# Antibody changes against a Methylophilus lysozyme inhibitor domain

This site asks a binder to cover exposed nonpolar side chains while accommodating the acids, amides and arginine scattered among them. Covering a polar group strips away its water, a cost usually repaid only by a suitable partner. The target is the C-type lysozyme inhibitor domain-containing protein of Methylophilus sp. TWE2, and the binder is an antibody Fv. Every structure and outcome here comes from computational prediction, not measurement.

Target sequence: MKSVTYLGTFAATFLILCTGCSHKIEETYESISNPKLKLEINNKEATISSDSGSIKYEVAASGSNGFRLKRPGSSYELGFDRQGNTWVCDQCVQPEHTLPTTWEKK

Starting design: VH: EVQLVQSGAEVKKPGASVKVSCKASGYTFTEYFYHWVRQAPGQGLEWMGRIVALIGNTNYAQKFQGRVTMTRDTSISTAYMELSRLRSDDTAVYYCARSGFEYWGQGTLVTVSS VL: QSVLTQPPSVSEAPRQRVTISCSGSSSIFEDYAIHWYQQLPGKAPKLLIYYDDKRVAGVSDRFSGSKSGTSASLAISGLQSEDEADYYCAATNKISSSTVFGGGTKLTVL

A model of the two together, with the target as the first chain:
Amino acid sequence: MKSVTYLGTFAATFLILCTGCSHKIEETYESISNPKLKLEINNKEATISSDSGSIKYEVAASGSNGFRLKRPGSSYELGFDRQGNTWVCDQCVQPEHTLPTTWEKK
Amino acid sequence: EVQLVQSGAEVKKPGASVKVSCKASGYTFTEYFYHWVRQAPGQGLEWMGRIVALIGNTNYAQKFQGRVTMTRDTSISTAYMELSRLRSDDTAVYYCARSGFEYWGQGTLVTVSS
Amino acid sequence: QSVLTQPPSVSEAPRQRVTISCSGSSSIFEDYAIHWYQQLPGKAPKLLIYYDDKRVAGVSDRFSGSKSGTSASLAISGLQSEDEADYYCAATNKISSSTVFGGGTKLTVL
Repeated sequence: MKSVTYLGTFAATFLILCTGCSHKIEETYESISNPKLKLEINNKEATISSDSGSIKYEVAASGSNGFRLKRPGSSYELGFDRQGNTWVCDQCVQPEHTLPTTWEKK
Repeated sequence: EVQLVQSGAEVKKPGASVKVSCKASGYTFTEYFYHWVRQAPGQGLEWMGRIVALIGNTNYAQKFQGRVTMTRDTSISTAYMELSRLRSDDTAVYYCARSGFEYWGQGTLVTVSS
Repeated sequence: QSVLTQPPSVSEAPRQRVTISCSGSSSIFEDYAIHWYQQLPGKAPKLLIYYDDKRVAGVSDRFSGSKSGTSASLAISGLQSEDEADYYCAATNKISSSTVFGGGTKLTVL
């Protein structure tokens, strides 16, 4: 869910709310404890990848304080909460699904 | 092989503080965060907060804000929970649990009595 | 002060099925994942079901979880005497992992 243009003045009818959509966000994060694990966000999609494979997610929300990733068809979400220069993901540790909890933006 | 071993039982007077330790073994301590959960006699489980081992950041349940301090010492793979200004209704078994809640310490009984 | 309501106790005969309920507000059930724990007397809690309906590896398939609306359920089929325990639901915030536990349900196998 990306929308248009909060940041600007807006006459947009659907103005409602989320600022802007018309721009593509491209961000890269690395696990602090395992730098071979990378998280790349491109607009509405995210990929967590390593030397041995990757998993795709939807970006459920994003902003200056963090972002949330979701697997399609699942209630399971990964919330990345910004703590200074570190993004903390409490939900990254789950039974049978263990990803590092601390990430940094590159 | 994953283990969380907690410090022994304690008896405290009202107004004192208690610090419970939780030593991890069998894995890399700093890859996880640690919850603290307590259980008063005959009562249910109560979440107190968690600490991210690598960076030391904490998130406390509102009920315990101002009385609880969670810390860790990464050199000895140990998490700590300190509760101050104890009162009789703080009598409980205190558990640490690794993130994901699959692995729990054995519990530490803290008794607060005059 | 549990925001999650469980019956204080349930009982059922061996080999039968029992369901333990957990209810709360719509905001809890929308923004939080539901987990279920078994606590045997004198033991630390054991995670059975996480994220509403996912069973932990090694937990018997006699245990199942579900979530609908403002209610979640733990079902135990083929009841055995060793299932006699306290059972807790918990709601964990999907972002911060702030957690609340239900009041617990004592299961008796008659």

Binder residues carry H: or L: for the heavy or light chain, and target residues have no prefix. Numbering is sequential along each chain and follows no antibody scheme. Each variant is built on and compared with the working design, the best so far.

## Variant 1: H:L54→N / H:S99→T / H:E102→V

Initially, H:L54 rests against I32 and T102, H:S99 against V93, and H:E102 against P95. Changing them to asparagine, threonine and valine brings a large predicted gain, and this becomes the working design.

H:N54 hydrogen-bonds to T102, H:T99 adds a hydrogen bond to D90, and H:V102 has no steady contact. L:Y50 and L:K54 also reach Y76. Better pairing of polar groups may explain the gain, but no single change can take the credit.

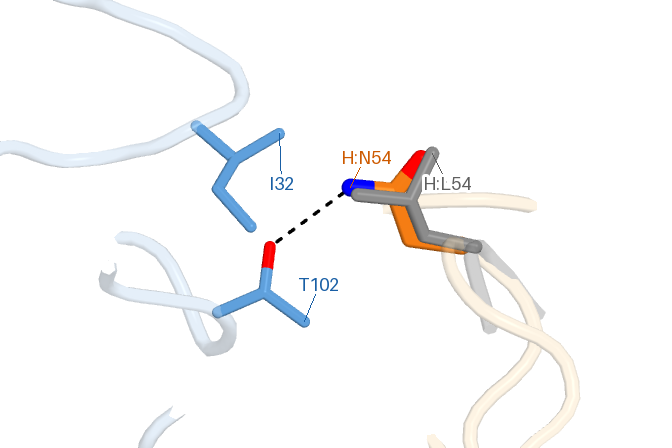
H:L54→N beside I32 and T102, with the old side chain gray, the new one orange and target residues blue. Only one of the repeated predictions is pictured each time, with dashes for its possible hydrogen bonds; only those that persist from model to model count as bonds in the text.

## Variant 2: H:F33→I

H:F33, in the first heavy-chain loop, covers V88, C89, D90 and T101. Isoleucine here yields a predicted gain and is carried forward.

It keeps all of those contacts except C89. With no new partner to explain the result, the smaller, branched side chain may simply fit better beside D90.

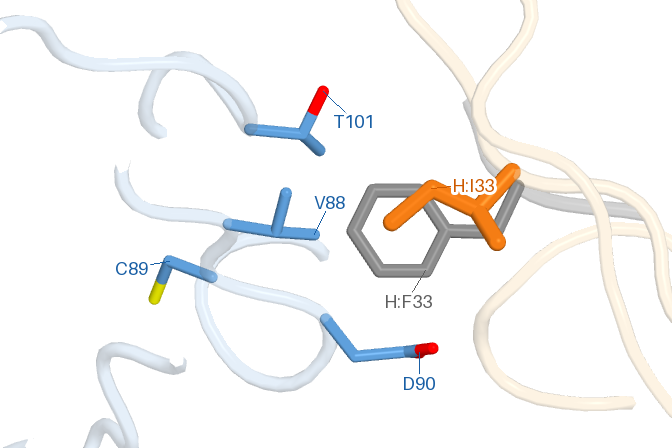
H:F33→I with V88, C89, D90 and T101.

## Variant 3: L:K94→F

L:K94, in the third light-chain loop, lies against R68, putting two positive charges close together. Phenylalanine in its place gives a predicted loss, so lysine stays.

The ring touches R68 and E77, and the backbone hydrogen-bonds to that of G79. However, L:S97 loses its bond to Q91 and L:Y51 leaves S75. These shifts may outweigh any relief from repulsion.

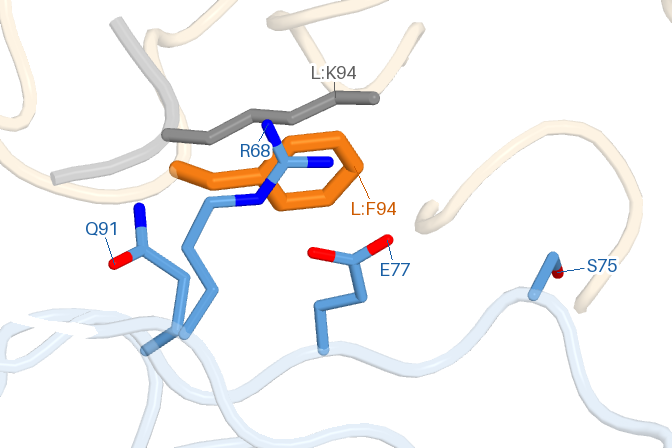
L:K94→F with R68, S75, E77 and Q91.

## Variant 4: H:T99→Y / L:K54→L

Tyrosine replaces H:T99, which touches D90 and V93, and leucine replaces L:K54, which hydrogen-bonds to S75 and leans on Y76. The result is a predicted loss, and neither is kept.

H:Y99 trades D90 for Q94, while L:L54 holds Y76 but cannot bond to S75. The salt bridge from L:D31 to R68 also disappears. Either the extra bulk or the missing polar contacts could be responsible.

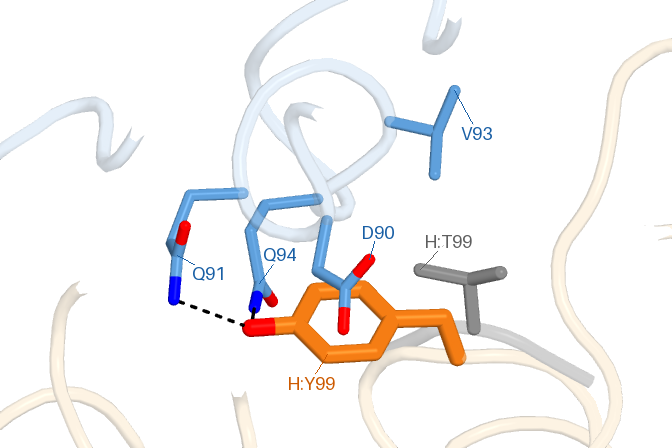
H:T99→Y with D90, Q91, V93 and Q94.

## Variant 5: H:I33→F / H:T99→S / L:K94→F

H:I33, on V88, D90 and T101, and H:T99, on D90 and V93, revert to their starting residues, while L:K94 beside R68 becomes phenylalanine. A large predicted loss rules out the combination.

H:F33 misses V88, H:S99 misses D90, and H:H35 loses its hydrogen bond to D90. The loss exceeds that from L:K94→F alone, suggesting that the reversions together weaken the fit around this aspartate.

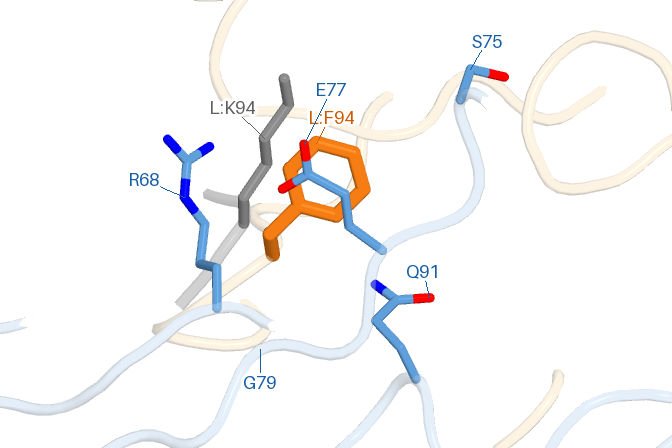
L:K94→F with R68, S75, E77, G79 and Q91.

## Variant 6: H:R50→L / H:I55→N / L:S96→Y

H:R50 forms a salt bridge with D81, H:I55 covers T86 and T102, and L:S96 grazes D81. Substituting leucine, asparagine and tyrosine produces a large predicted loss, and the working design stands.

H:L50 finds no steady partner, H:N55 hydrogen-bonds to Q83, and L:Y96 lies on D81. H:N54 also loses its bond to T102. Covering an acid while removing its countercharge is one plausible cost.

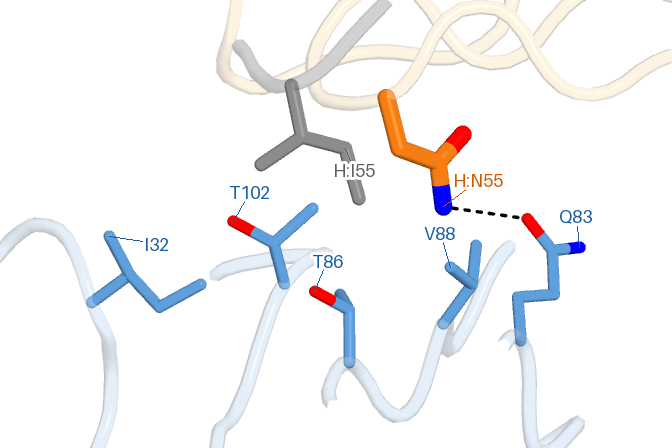
H:I55→N with I32, Q83, T86, V88 and T102.

## Variant 7: H:E31→T

H:E31 hydrogen-bonds to T101 through its backbone. Threonine leaves the prediction essentially unchanged and is not adopted.

The bond survives, as expected of a contact that needs no particular side chain.

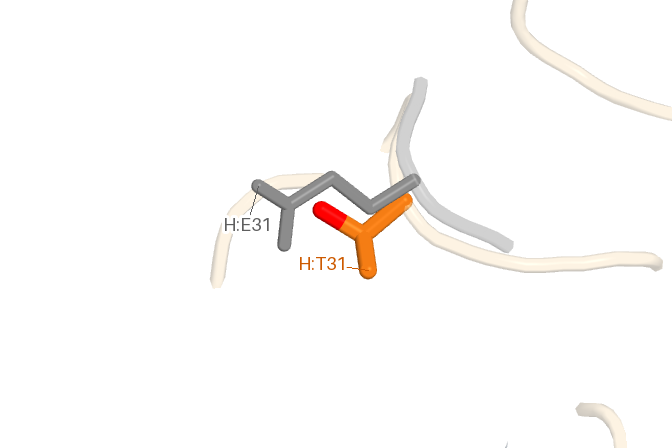
H:E31→T, with no target residue near enough to draw.

## Variant 8: H:E31→W / L:Y50→I

Tryptophan replaces H:E31, the backbone partner of T101, and isoleucine replaces L:Y50, a framework residue against Y76 and P95. The pair is dropped after a large predicted loss.

H:W31 keeps the backbone bond, but L:I50 only brushes Q94, and L:D31 loses its bridge to R68. Removing the tyrosine's broad surface is a likely cause, though a cost from tryptophan cannot be excluded.

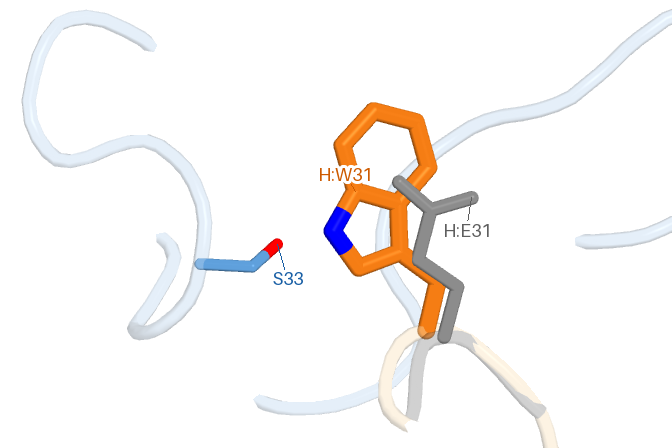
H:E31→W beside S33.

## Variant 9: H:I33→K

H:I33 sits against V88, D90 and T101. With lysine there, the design suffers a large predicted loss, so isoleucine remains.

H:K33 touches V88 and forms a salt bridge with D90, but leaves T101. The hydrogen bonds from H:H35 to D90 and L:S97 to Q91 vanish. The new charge pair apparently fails to repay the disruption of an existing polar network.

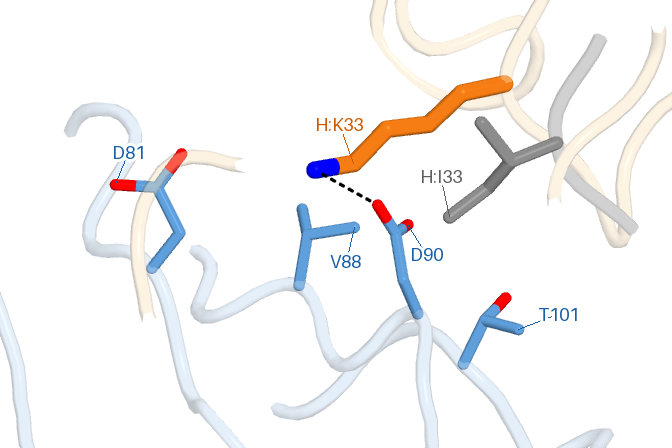
H:I33→K with D81, V88, D90 and T101.

## Variant 10: H:R50→K / L:I95→L

H:R50, paired with D81, becomes lysine, and L:I95, against G66, R68 and D81, becomes leucine. A predicted gain makes this the working design.

H:K50 pairs with D90 instead, and L:L95 extends its contacts to N65, G79 and F80. H:N59 gains a hydrogen bond to Q83. The relocated charge, the wider coverage or both may contribute.

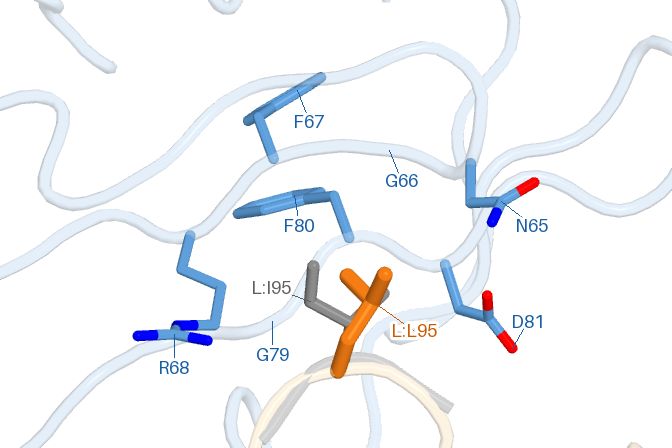
L:I95→L with N65, G66, F67, R68, G79, F80 and D81.

## Variant 11: H:I33→L / L:L95→I / L:S97→N

H:I33 now touches D90 and T101, L:L95 spans the patch around R68 and D81, and L:S97 touches D90 and bonds to Q91. Changing them to leucine, isoleucine and asparagine gives a predicted loss, and none is retained.

H:L33 adds V88 and L:N97 hydrogen-bonds to both D90 and Q91, while L:I95 keeps only R68 and D81. The added contacts bring no net benefit, and the cause is not isolated.

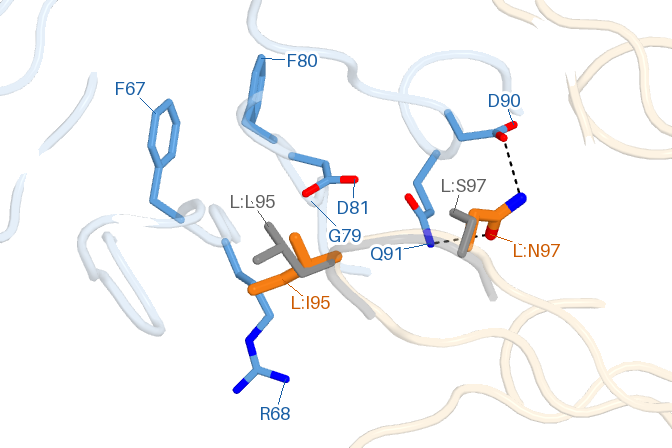
L:L95→I / L:S97→N with F67, R68, G79, F80, D81, D90 and Q91.

## Variant 12: H:N54→L / L:L95→I

H:N54, hydrogen-bonded to T102, and L:L95, spread around R68 and D81, both return to their starting residues. This brings a predicted loss and is set aside.

H:L54 touches I32 and T102 without the bond, L:I95 contacts only G66, R68 and D81, and H:I55 leaves T102. The hydroxyl of T102 may prefer a polar neighbor, although the light-chain change clouds that reading.

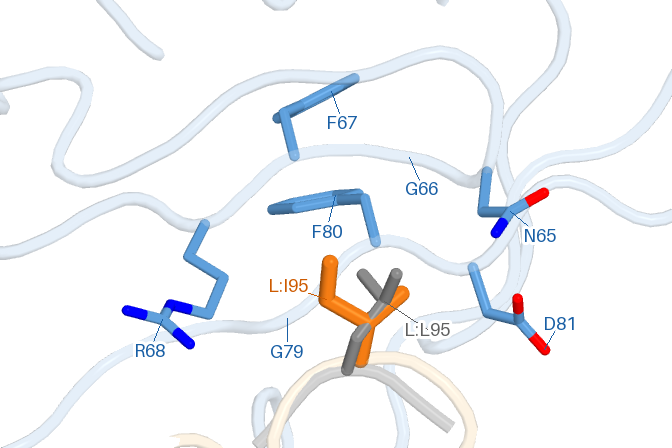
L:L95→I with N65, G66, F67, R68, G79, F80 and D81.

## Variant 13: H:E31→Q / L:S96→T

Glutamine replaces H:E31, whose backbone bonds to T101, and threonine replaces L:S96, at the fringe of D81. The prediction stays about level, and the working design is retained.

The backbone bond persists, and L:T96 meets D81 more fully. Neither the lost charge nor the added methyl group appears to matter much.

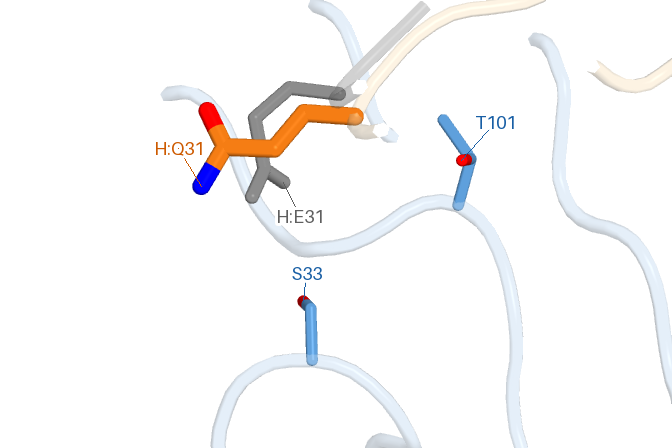
H:E31→Q with S33 and T101.

## Variant 14: L:V56→L / L:L95→I

L:V56, with no steady target contact, becomes leucine, and L:L95, on the patch around R68, becomes isoleucine. There is no clear predicted gain or loss, so neither is carried forward.

L:L56 reaches P95, while L:I95 retreats to R68 and D81. Either the effects offset each other, or leucine's wider footprint at L:95 is worth less than it looks.

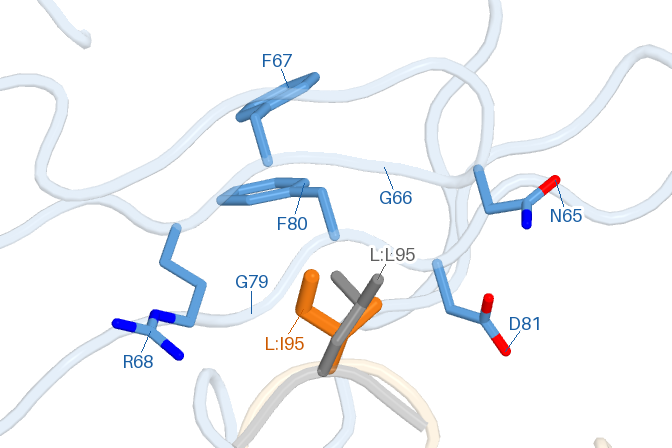
L:L95→I beside N65, G66, F67, R68, G79, F80 and D81.

## Variant 15: L:Y50→H / L:S96→R

L:Y50 rests on Y76, and L:S96 lightly touches D81. Histidine and arginine in their places lead to a predicted loss and are discarded.

L:R96 forms a salt bridge with D81, but L:H50 contacts P95 instead of Y76, and L:Y51 loses S75 and E77. Loosening the hold on this target loop probably costs more than the bridge returns.

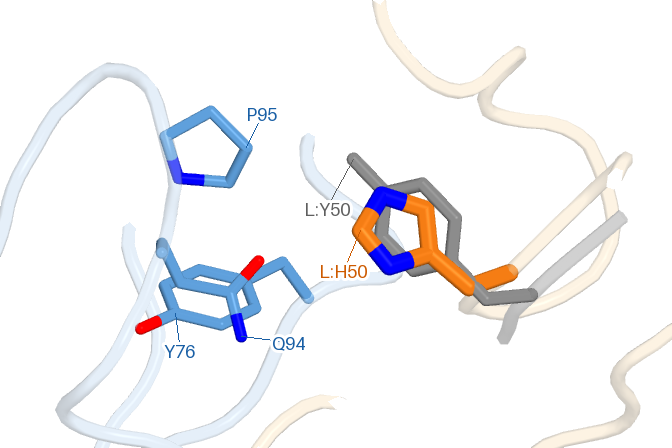
L:Y50→H with Y76, Q94 and P95.

## Variant 16: L:D31→S / L:L95→R / L:S96→A

L:D31 forms a salt bridge with R68, L:L95 covers the surrounding patch, and L:S96 skims D81. Serine, arginine and alanine here cause a large predicted loss, leaving the working design in place.

L:S31 and L:A96 have no steady contacts, and L:R95 makes only a backbone hydrogen bond to R68. H:H35 and H:N59 lose their bonds too. Removing an acid while adding a positive charge near R68 is probably unfavorable, as is uncovering the patch.

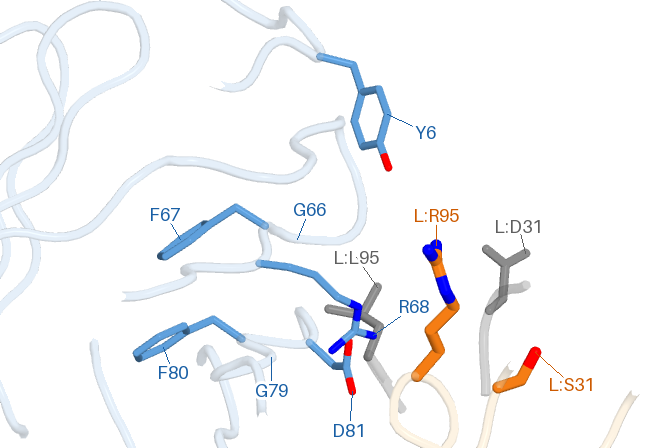
L:L95→R / L:D31→S with Y6, G66, F67, R68, G79, F80 and D81.

## Variant 17: H:T99→S / L:Y51→T / L:L95→I

H:T99 touches D90 and V93, L:Y51 lies along S75 to E77 and bonds to the E77 backbone, and L:L95 covers the R68 patch. With serine, threonine and isoleucine, the prediction is about the same, and the variant is not adopted.

H:S99 hydrogen-bonds to D90, L:T51 keeps only Y76, L:I95 covers less, and H:K50 loses its salt bridge. The contacts do not explain why so much is tolerated.

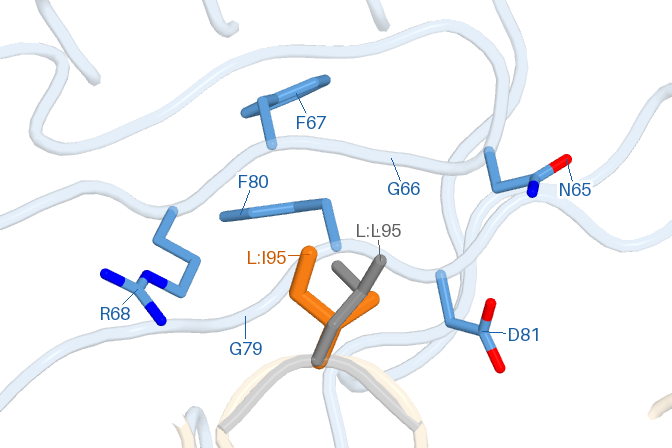
L:L95→I near N65, G66, F67, R68, G79, F80 and D81.

## Variant 18: H:F101→G / L:K94→Q

Glycine replaces H:F101, which has no steady target contact, and glutamine replaces L:K94 beside R68. A predicted loss follows, and neither is kept.

L:Q94 hydrogen-bonds to R68 and H:G101 stays off the target, while H:I55, H:N59 and L:Y50 lose contacts. The phenylalanine may support the binder's own structure, but the glutamine could also be at fault.

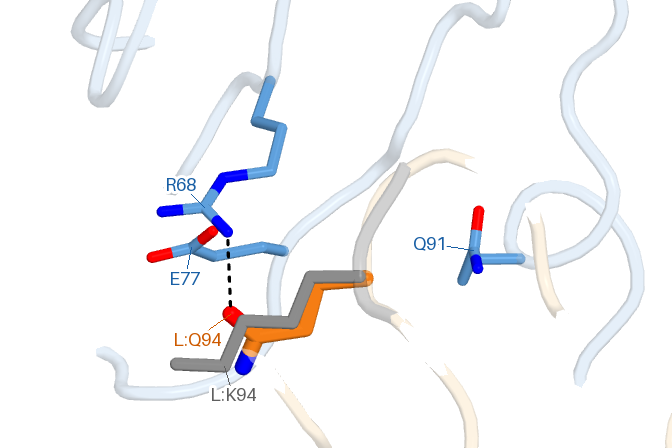
L:K94→Q with R68, E77 and Q91.

## The resulting design

The best design is variant 10, carrying H:F33→I / H:R50→K / H:L54→N / H:S99→T / H:E102→V / L:I95→L. It shows a large predicted gain over the start, and its interface is modelled with confidence.

Final design: VH: EVQLVQSGAEVKKPGASVKVSCKASGYTFTEYIYHWVRQAPGQGLEWMGKIVANIGNTNYAQKFQGRVTMTRDTSISTAYMELSRLRSDDTAVYYCARTGFVYWGQGTLVTVSS VL: QSVLTQPPSVSEAPRQRVTISCSGSSSIFEDYAIHWYQQLPGKAPKLLIYYDDKRVAGVSDRFSGSKSGTSASLAISGLQSEDEADYYCAATNKLSSSTVFGGGTKLTVL

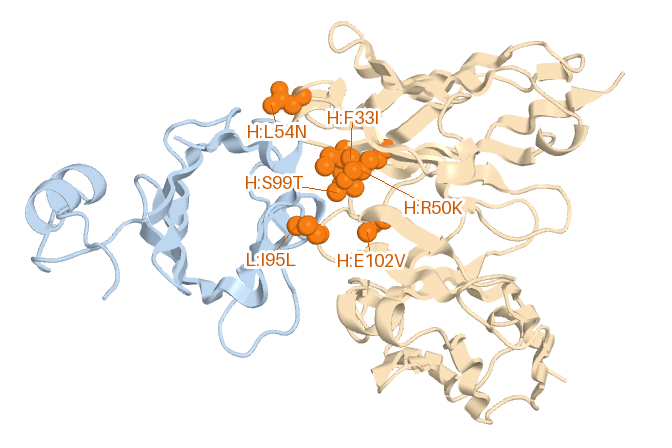
The final complex, with the target pale blue, the binder pale orange and side chains that differ from the start as orange spheres.

## What this target wants from a binder

Around D90, the predictions favor compact, branched side chains at H:33 and H:99, with polar partners from H:H35, H:K50 and L:S97. Along the neighboring strands, they favor asparagine at H:54 to bond with T102 and a nonpolar H:I55 over T86. Of the retained changes, only H:F33→I is tested alone, so the other preferences are less certain.

On the light chain, the favored arrangement has tyrosine at L:50 against Y76, an acid at L:31 facing R68, and leucine at L:95, where isoleucine is sometimes tolerated. Modest changes at H:31 and L:96 appear acceptable.

The predictions argue against lysine or phenylalanine at H:33 and phenylalanine at L:94. Combined changes also cast doubt on a bulky H:99, an uncharged H:50 and arginine at L:95. Above all, they favor preserving the network around D90 and Q91 and the hold on Y76 over adding a salt bridge at their expense.